# Tuning a helical minibinder against a DUF3883 domain

The binder covers one face of the N-terminal helix of a DUF3883 domain-containing protein from Betaproteobacteria, along with the loops on either side. Alanines and an isoleucine make a low, nonpolar patch on this helix, bordered by charged side chains. One flanking loop presents arginines, and another a phenylalanine and a glycine.

Target sequence: MANAEVEARAIELVVQYEMTRLGLDTSERIRRMPRGDGYDLESADGRKIEVKGTEGTAVNTGFRLNTSQEISFVEGGGYVYRVVDVFGTPALHIFNGSQLKLYKSQWASVSAPAELLSSPIQLT

Starting minibinder, 91 residues: SREELERRLERFRDMPYNLFFVMFELYVEDGKIDHFLDDFSKLIARLFSHRFKDASEEEVSYAKKAFKELMEELYPEGRKLIEEYRRRKAQ

Folding the sequences together gives this model.
Amino acid sequence: MANAEVEARAIELVVQYEMTRLGLDTSERIRRMPRGDGYDLESADGRKIEVKGTEGTAVNTGFRLNTSQEISFVEGGGYVYRVVDVFGTPALHIFNGSQLKLYKSQWASVSAPAELLSSPIQLT
Amino acid sequence: SREELERRLERFRDMPYNLFFVMFELYVEDGKIDHFLDDFSKLIARLFSHRFKDASEEEVSYAKKAFKELMEELYPEGRKLIEEYRRRKAQ
């Protein structure tokens, strides 16, 4: 379970990245979603993003989807932004949900095919 | 150079404000509001320390002064937010 510090830093990093990607001067057009929607952010171009952060540097450690809303979001092809090393030199991987493998029970563990992991976007 | 220091600090200026509000909301959601200011100040110090780990003594001194000024601005805002939250919960 990621703690609130990790989650907050990852979200902050993704907001900064989206501002750069879309040429925004402020974060005003990037909306933080309420808990229960299945994703964390709606970017200024309408992209819906689930953010998964970690202190760890290994991208292949996987992550969890803990609610049916998150699982449905990812299965529906929603974007997942994986941010590693959030307190150090952060790196970002962007996935469409269709690129991810879900291993379901009462929650889902997730992995990405190895070929998608070779080209992280360096943050900062 | 002084210009480089100012540029490095400017790029770091908006991050603490954005992180502040996201982290506050998550701390409210997790029921950890009593720990927010301490945890936030430690986290910002950690990020500043990492950002300037290879810096000269002069650069570190400048960064520490900027951090102190930033926290002096954000601590009162954090106390107001916590008091407002607690007041609403008591109603």

All structures and binding changes here come from a model's assessment of predicted interfaces, not from measurement. Each mutant is built on and compared with the template, the best design so far.

## The central patch and its borders

Met23Gln/Leu43Met alters two binder helices at once. In the starting design, Met23 on helix 1 rests against target Ala8, and Leu43 on helix 2 against target Phe87. The pair is predicted to impair binding severely and is dropped. The model cannot place this mutant reliably. A polar amide may be a poor partner for the alanine's methyl group, but the two replacements are not separated.

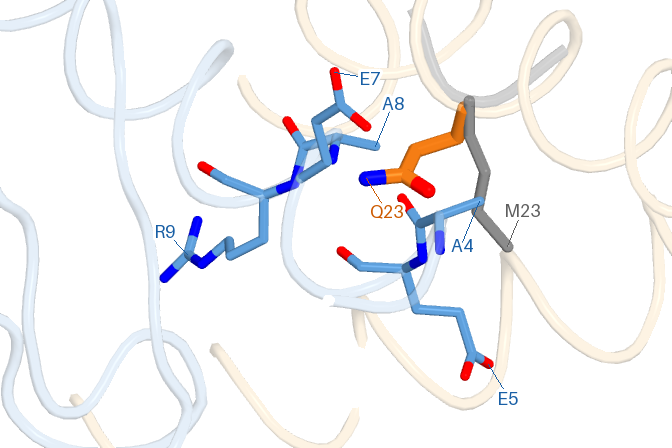
Met23Gln, laid onto the template's pose near target Ala4, Glu5 and Ala8, with the old side chain gray, the new one orange and target residues blue. The close-ups each come from a single predicted structure, whose polar contacts are dashed; the discussion ignores those that don't recur across predictions.

Asn18Arg changes a helix 1 residue that only grazes target Glu12. Predicted binding is improved, and the mutant becomes the template. Arg18 forms a salt bridge with Glu12, lies against target Val15 and Gln16, and hydrogen-bonds to Gln16. Arginine probably supplies both the reach and the complementary charge that asparagine lacks.

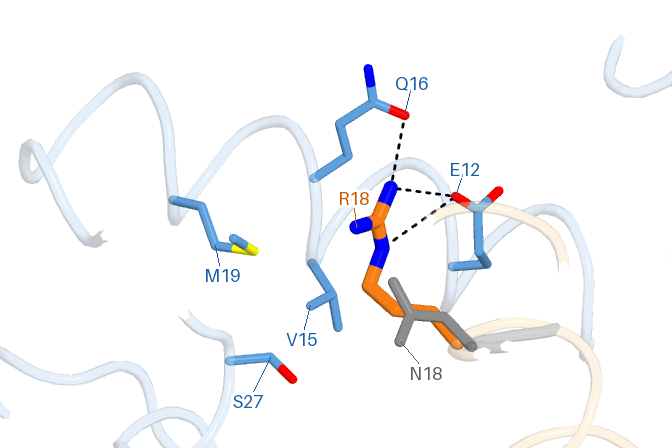
Asn18Arg beside target Glu12, Val15, Gln16 and Met19.

In Leu43Met/Arg46Tyr, both original residues touch target Phe87, and Arg46 also meets target Met1 and pairs with Glu55. This mutant underperforms in silico and is set aside. Both new side chains still reach Phe87, and Met43 adds target Glu5, but Tyr46 gives up Met1 and the salt bridge. The missing charge pair is a plausible cause, though the methionine may contribute.

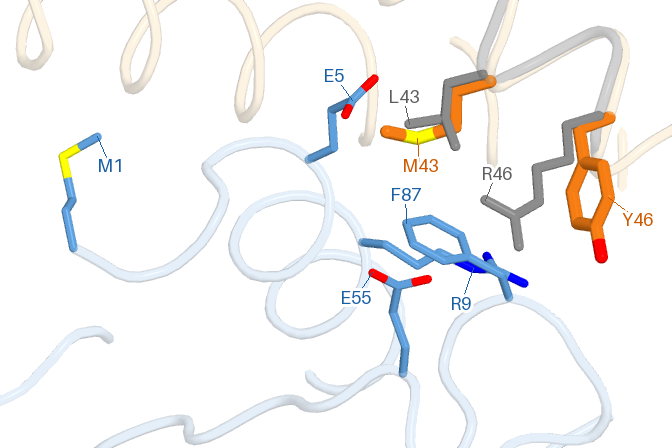
Leu43Met/Arg46Tyr with target Met1, Glu5, Glu55 and Phe87.

Val22Trp/Leu47Glu replaces a valine lying on target Ala8 and Ile11 and a leucine lying on target Arg9 and Phe87. The predicted effect is strongly negative, so the template stays. No dependable binding geometry emerges. Tryptophan may be too bulky for the space between the helices, and glutamate may bury a charge beside the phenyl ring.

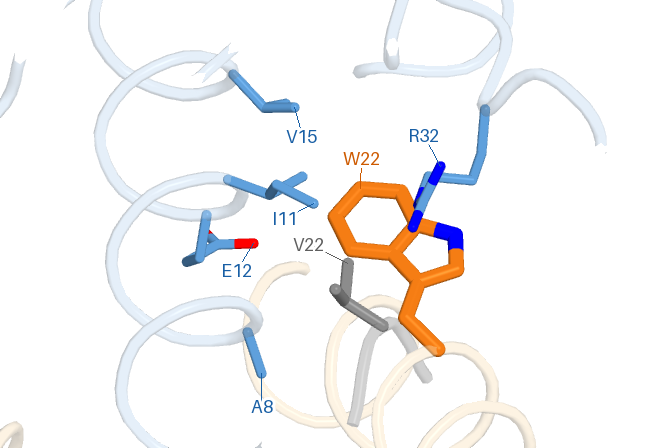
Val22Trp near target Ala8, Ile11 and Glu12.

Leu43Glu/His50Asn changes the binder residues that touch target Phe87 and Gly88, respectively. Predicted binding is greatly reduced, and neither replacement is kept. The modelled complex is too uncertain to read contacts from. A carboxylate would likely suit Phe87 poorly, and the shorter asparagine might fall short of the loop.

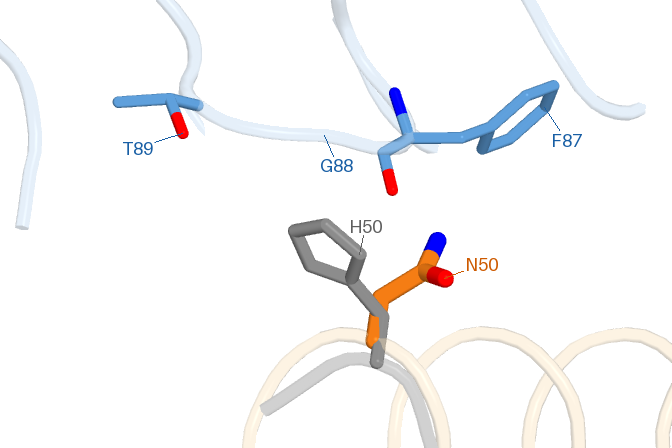
His50Asn, superimposed on the template's pose, with target Phe87, Gly88 and Thr89.

Leu47Phe puts an aromatic ring where leucine meets target Arg9 and Phe87. The mutant is predicted to bind worse, and leucine stays. Phe47 keeps the same partners, while binder Met15 loses its contact with target Glu12. The larger, stiffer side chain may nudge the binder's helices without gaining anything locally.

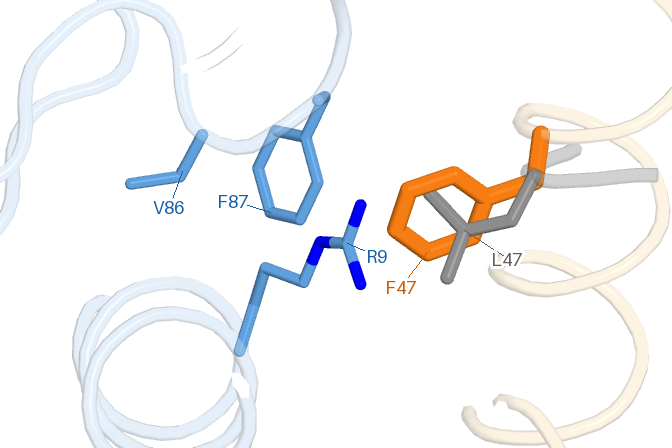
Leu47Phe next to target Arg9, Val86 and Phe87.

## Helix against helix

Val22Ile/Ser61Ala adds one carbon to the side chain over target Ala8 and Ile11, and changes a helix 3 serine with no lasting target contact. It outperforms the template in silico, and both replacements are carried forward. Ile22 keeps its partners and reaches target Glu12, while binder Arg18 gains target Met19. Modestly fuller packing is the likely explanation, although an indirect effect of Ala61, still outside the interface, cannot be excluded.

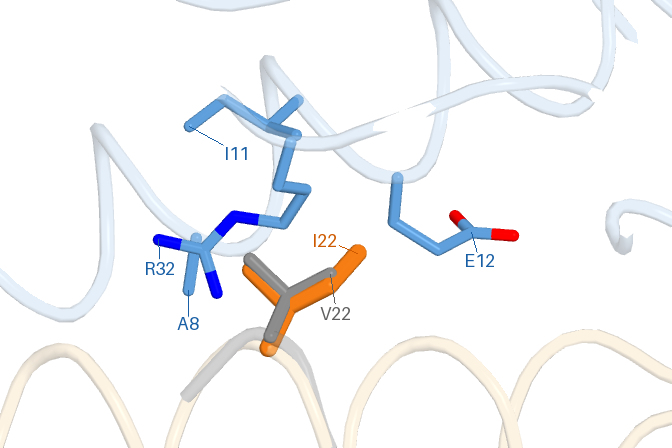
Val22Ile facing target Ala8, Ile11 and Glu12.

Leu26Ile/Lys42Arg reshapes a leucine that sits on target Glu7 and Ala8 and swaps a lysine that has no consistent partner. The pair is predicted to improve binding and joins the template. Ile26 now also touches target Ala4 and Arg32, whereas Arg42 remains unengaged. Elsewhere, binder Met23 loses target Glu5, and binder Asp30 comes near the like-charged target Glu7. Branching closer to the backbone may fit this shallow patch well enough to offset those costs, but Ile26 is not tested alone.

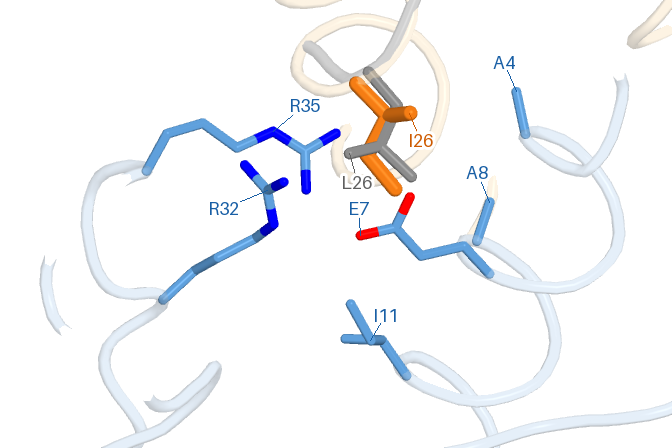
Leu26Ile among target Ala4, Glu7, Ala8 and Arg32.

Leu19Tyr/Arg79Glu replaces a leucine set against target Ala8 and Glu12, plus a helix 3 arginine outside the interface. Predicted binding is sharply reduced, and the template is retained. Tyr19 touches target Ala8 and Arg9 but not Glu12, binder Leu43 picks up target Glu5, and Glu79 finds no partner. Either the ring's bulk or the charge reversal could be responsible.

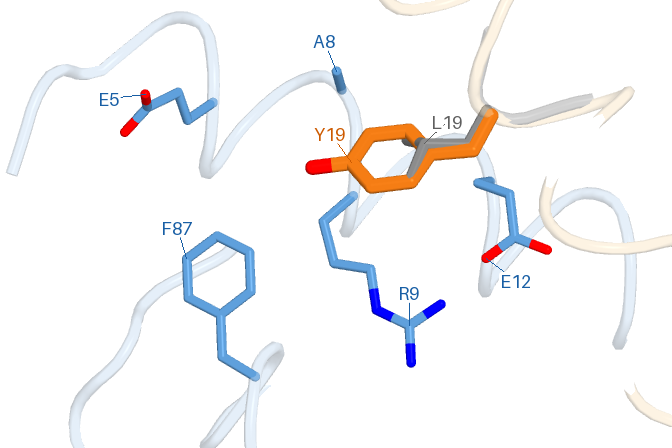
Leu19Tyr with target Ala8, Arg9 and Glu12.

Ser1Gly/Leu19Tyr combines the same replacement over Ala8 and Glu12 with one at the binder's unengaged N-terminus. It is predicted to bind far worse and is discarded. Tyr19 lies on target Ala8 and Arg9 and hydrogen-bonds to the backbone of target Glu5. Binder Arg42 and Leu43 also engage Glu5, and Arg18 reaches target Gln16. Since Gly1 stays clear of the target, suspicion falls on the shared tyrosine, despite the added contacts.

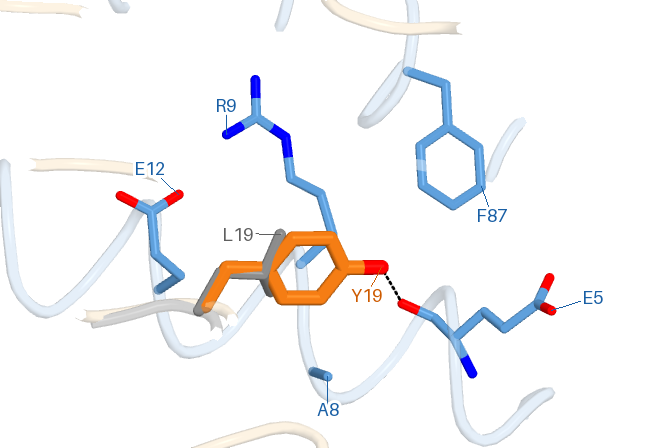
Leu19Tyr near target Glu5, Ala8 and Arg9.

Leu19Tyr/Asp39Ser exchanges that leucine together with an aspartate lying close to the like-charged target Glu5. The predicted effect is large and negative, and the mutant is not kept. The model finds no convincing placement for it. Any relief of charge repulsion seems insufficient to compensate for the tyrosine.

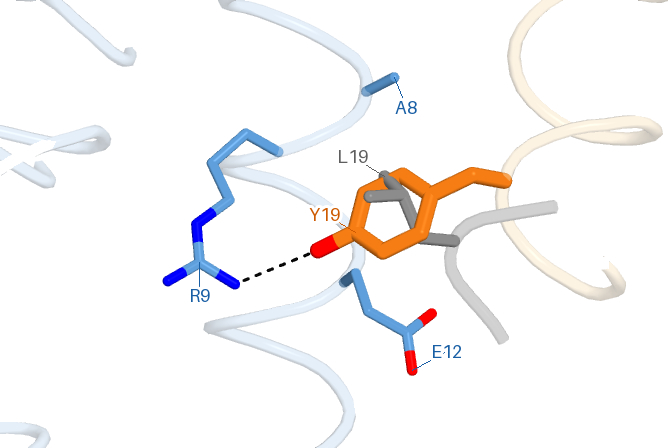
Leu19Tyr beside target Ala8, Arg9 and Glu12.

Arg18Met removes the charge from a side chain that pairs with target Glu12 and touches Met19. The replacement is predicted to impair binding, so arginine remains. Met18 lies along target Glu12, Val15, Gln16 and Met19 but cannot form the salt bridge. With arginine favored over both asparagine and methionine, charge appears to matter here beyond length alone.

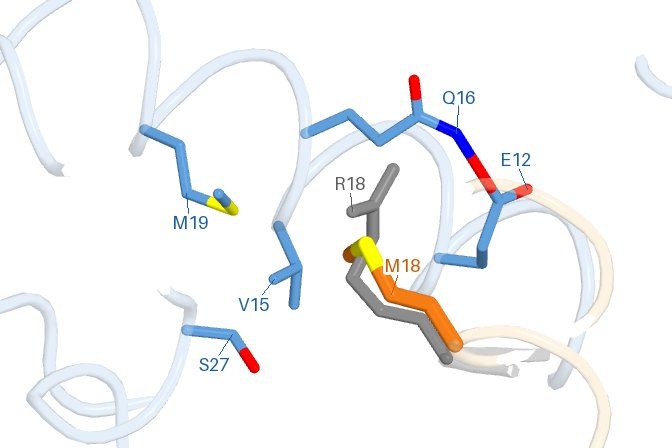
Arg18Met with target Glu12, Val15, Gln16 and Met19.

Leu19Tyr by itself changes only the leucine on target Ala8 and Glu12. It underperforms by a wide margin in silico and is rejected, showing that tyrosine alone suffices for a large predicted loss. Tyr19 keeps both partners, adds target Arg9 and bonds to the Glu5 backbone. Binder Arg42 gains a salt bridge to Glu5, and Arg18 touches target Gln16. These contacts do not explain the loss. One possibility is that the ring crowds a spot where the helices need to approach closely.

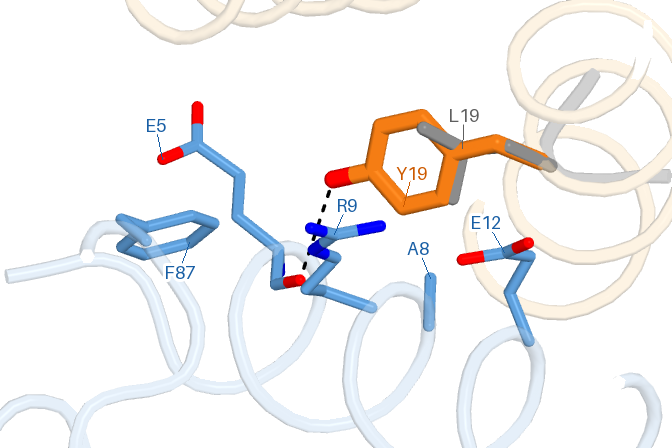
Leu19Tyr surrounded by target Glu5, Ala8, Arg9 and Glu12.

## Around the first turns of the target helix

Tyr27Leu removes a ring that rests on target Ala4. Predicted binding is much reduced, and Tyr27 is retained. The mutant has no well-defined position on the target. A broad aromatic face may cover the small alanine in a way that leucine cannot.

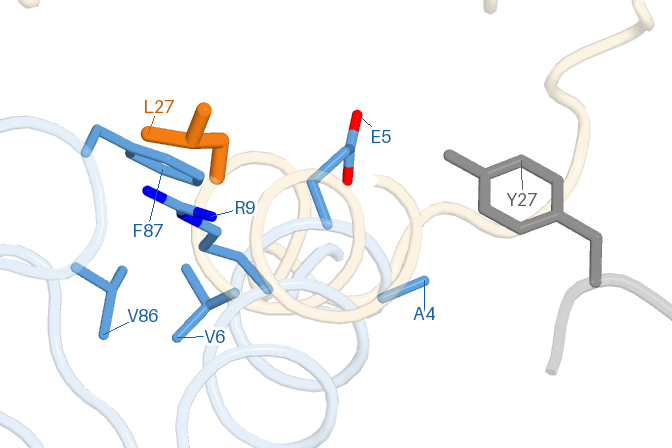
Tyr27Leu, overlaid on the template's pose, near target Ala4, Glu5 and Phe87.

Asp39Ser/Arg46Lys changes the aspartate near target Glu5 and the arginine that pairs with target Glu55 and leans on Phe87. The mutant is predicted to bind much worse and is not adopted. The binder shifts, and neither new residue holds a target contact. Binder Ile26 and Glu29 lose target Arg32, while Asp30 moves away from target Glu7. As with tyrosine at position 46, the loss may reflect a need for arginine's long reach and flat, charged tip, though neither replacement there is tested alone.

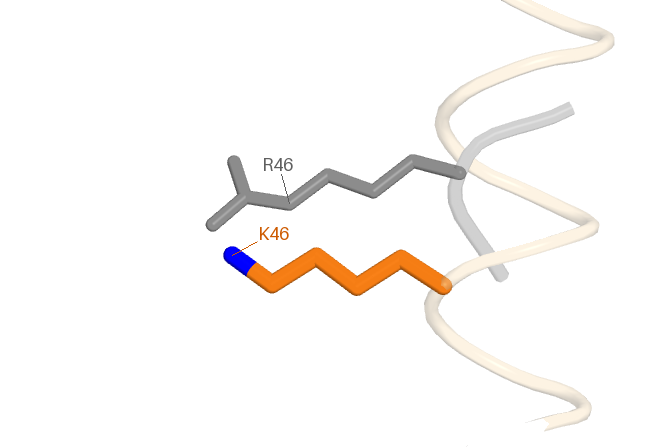
Arg46Lys, with the old binder laid onto the new pose and no target residue near enough to draw.

Leu19Tyr/Glu72Ala replaces the leucine over target Ala8 and Glu12 and a helix 3 glutamate with no stable partner on the target. It is predicted to impair binding greatly, leaving the template in place. Tyr19 makes the same contacts as in the single mutant, Ala72 makes none, and binder Glu29 no longer packs against target Arg35. The tyrosine probably dominates again.

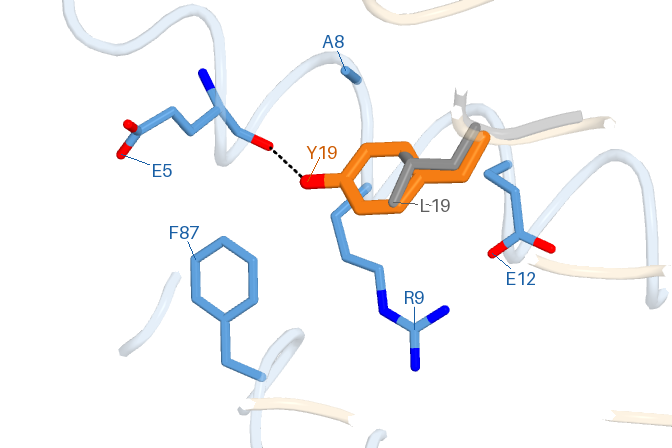
Leu19Tyr shown with target Glu5, Arg9, Glu12 and Phe87.

Arg8Ser/Leu19Tyr changes the same leucine and a helix 1 arginine that does not engage the target. Predicted binding is reduced steeply, and neither replacement is taken up. Binder Ser8 stays out of contact, while Tyr19 again meets target Ala8, Arg9, Glu12 and the Glu5 backbone. Binder Tyr27 and Arg42 also reach Glu5, but the extra contacts apparently cannot make up for a poorer fit at position 19.

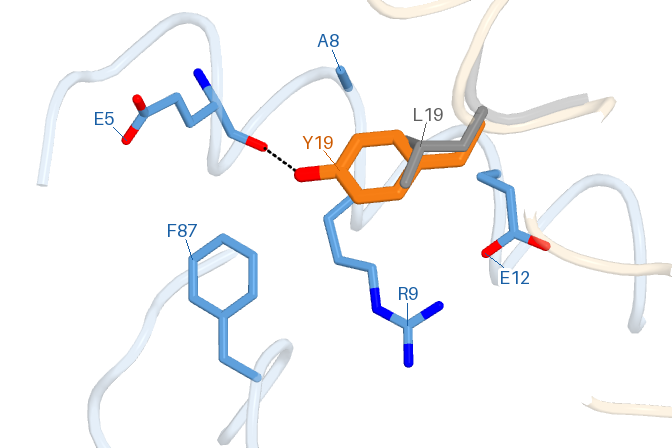
Leu19Tyr alongside target Glu5, Ala8, Arg9 and Glu12.

## The whole interface

The best design carries Asn18Arg/Val22Ile/Leu26Ile/Lys42Arg/Ser61Ala. It is predicted to bind far better than the starting design, and its interface is modelled with confidence.

Final sequence: SREELERRLERFRDMPYRLFFIMFEIYVEDGKIDHFLDDFSRLIARLFSHRFKDASEEEVAYAKKAFKELMEELYPEGRKLIEEYRRRKAQ

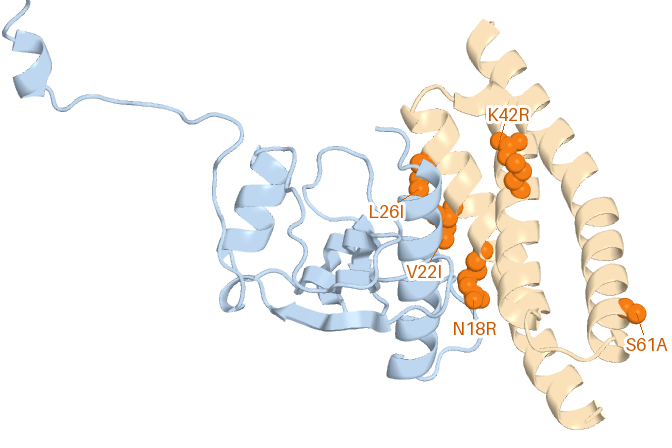
The final complex, with the target pale blue, the binder pale orange and the side chains that differ from the start as orange spheres.

The predictions favor medium-sized nonpolar side chains around target Ala8, supplied by binder Leu19, Ile22, Met23 and Ile26, with aromatic Tyr27 over target Ala4. The two isoleucines each arrive with a second replacement, so their credit is inferred. On helix 2, the preferred design keeps Leu43 and Leu47 against target Phe87, and His50 at the backbone of target Gly88.

Around this core, the predictions favor complementary charges, most clearly binder Arg18 for target Glu12 and probably Arg46 for target Glu55. Binder Glu25, Glu29 and Asp30 pair with target Arg32 and Arg35, though they are never varied. The replacements to avoid are tyrosine at position 19, leucine at 27, phenylalanine at 47 and methionine at 18. Paired mutants also argue, less directly, against tryptophan at 22 and polar residues at 23, 43 or 47. In the model, this surface rewards a close-fitting nonpolar core edged with salt bridges more than it rewards extra contacts from bulkier side chains.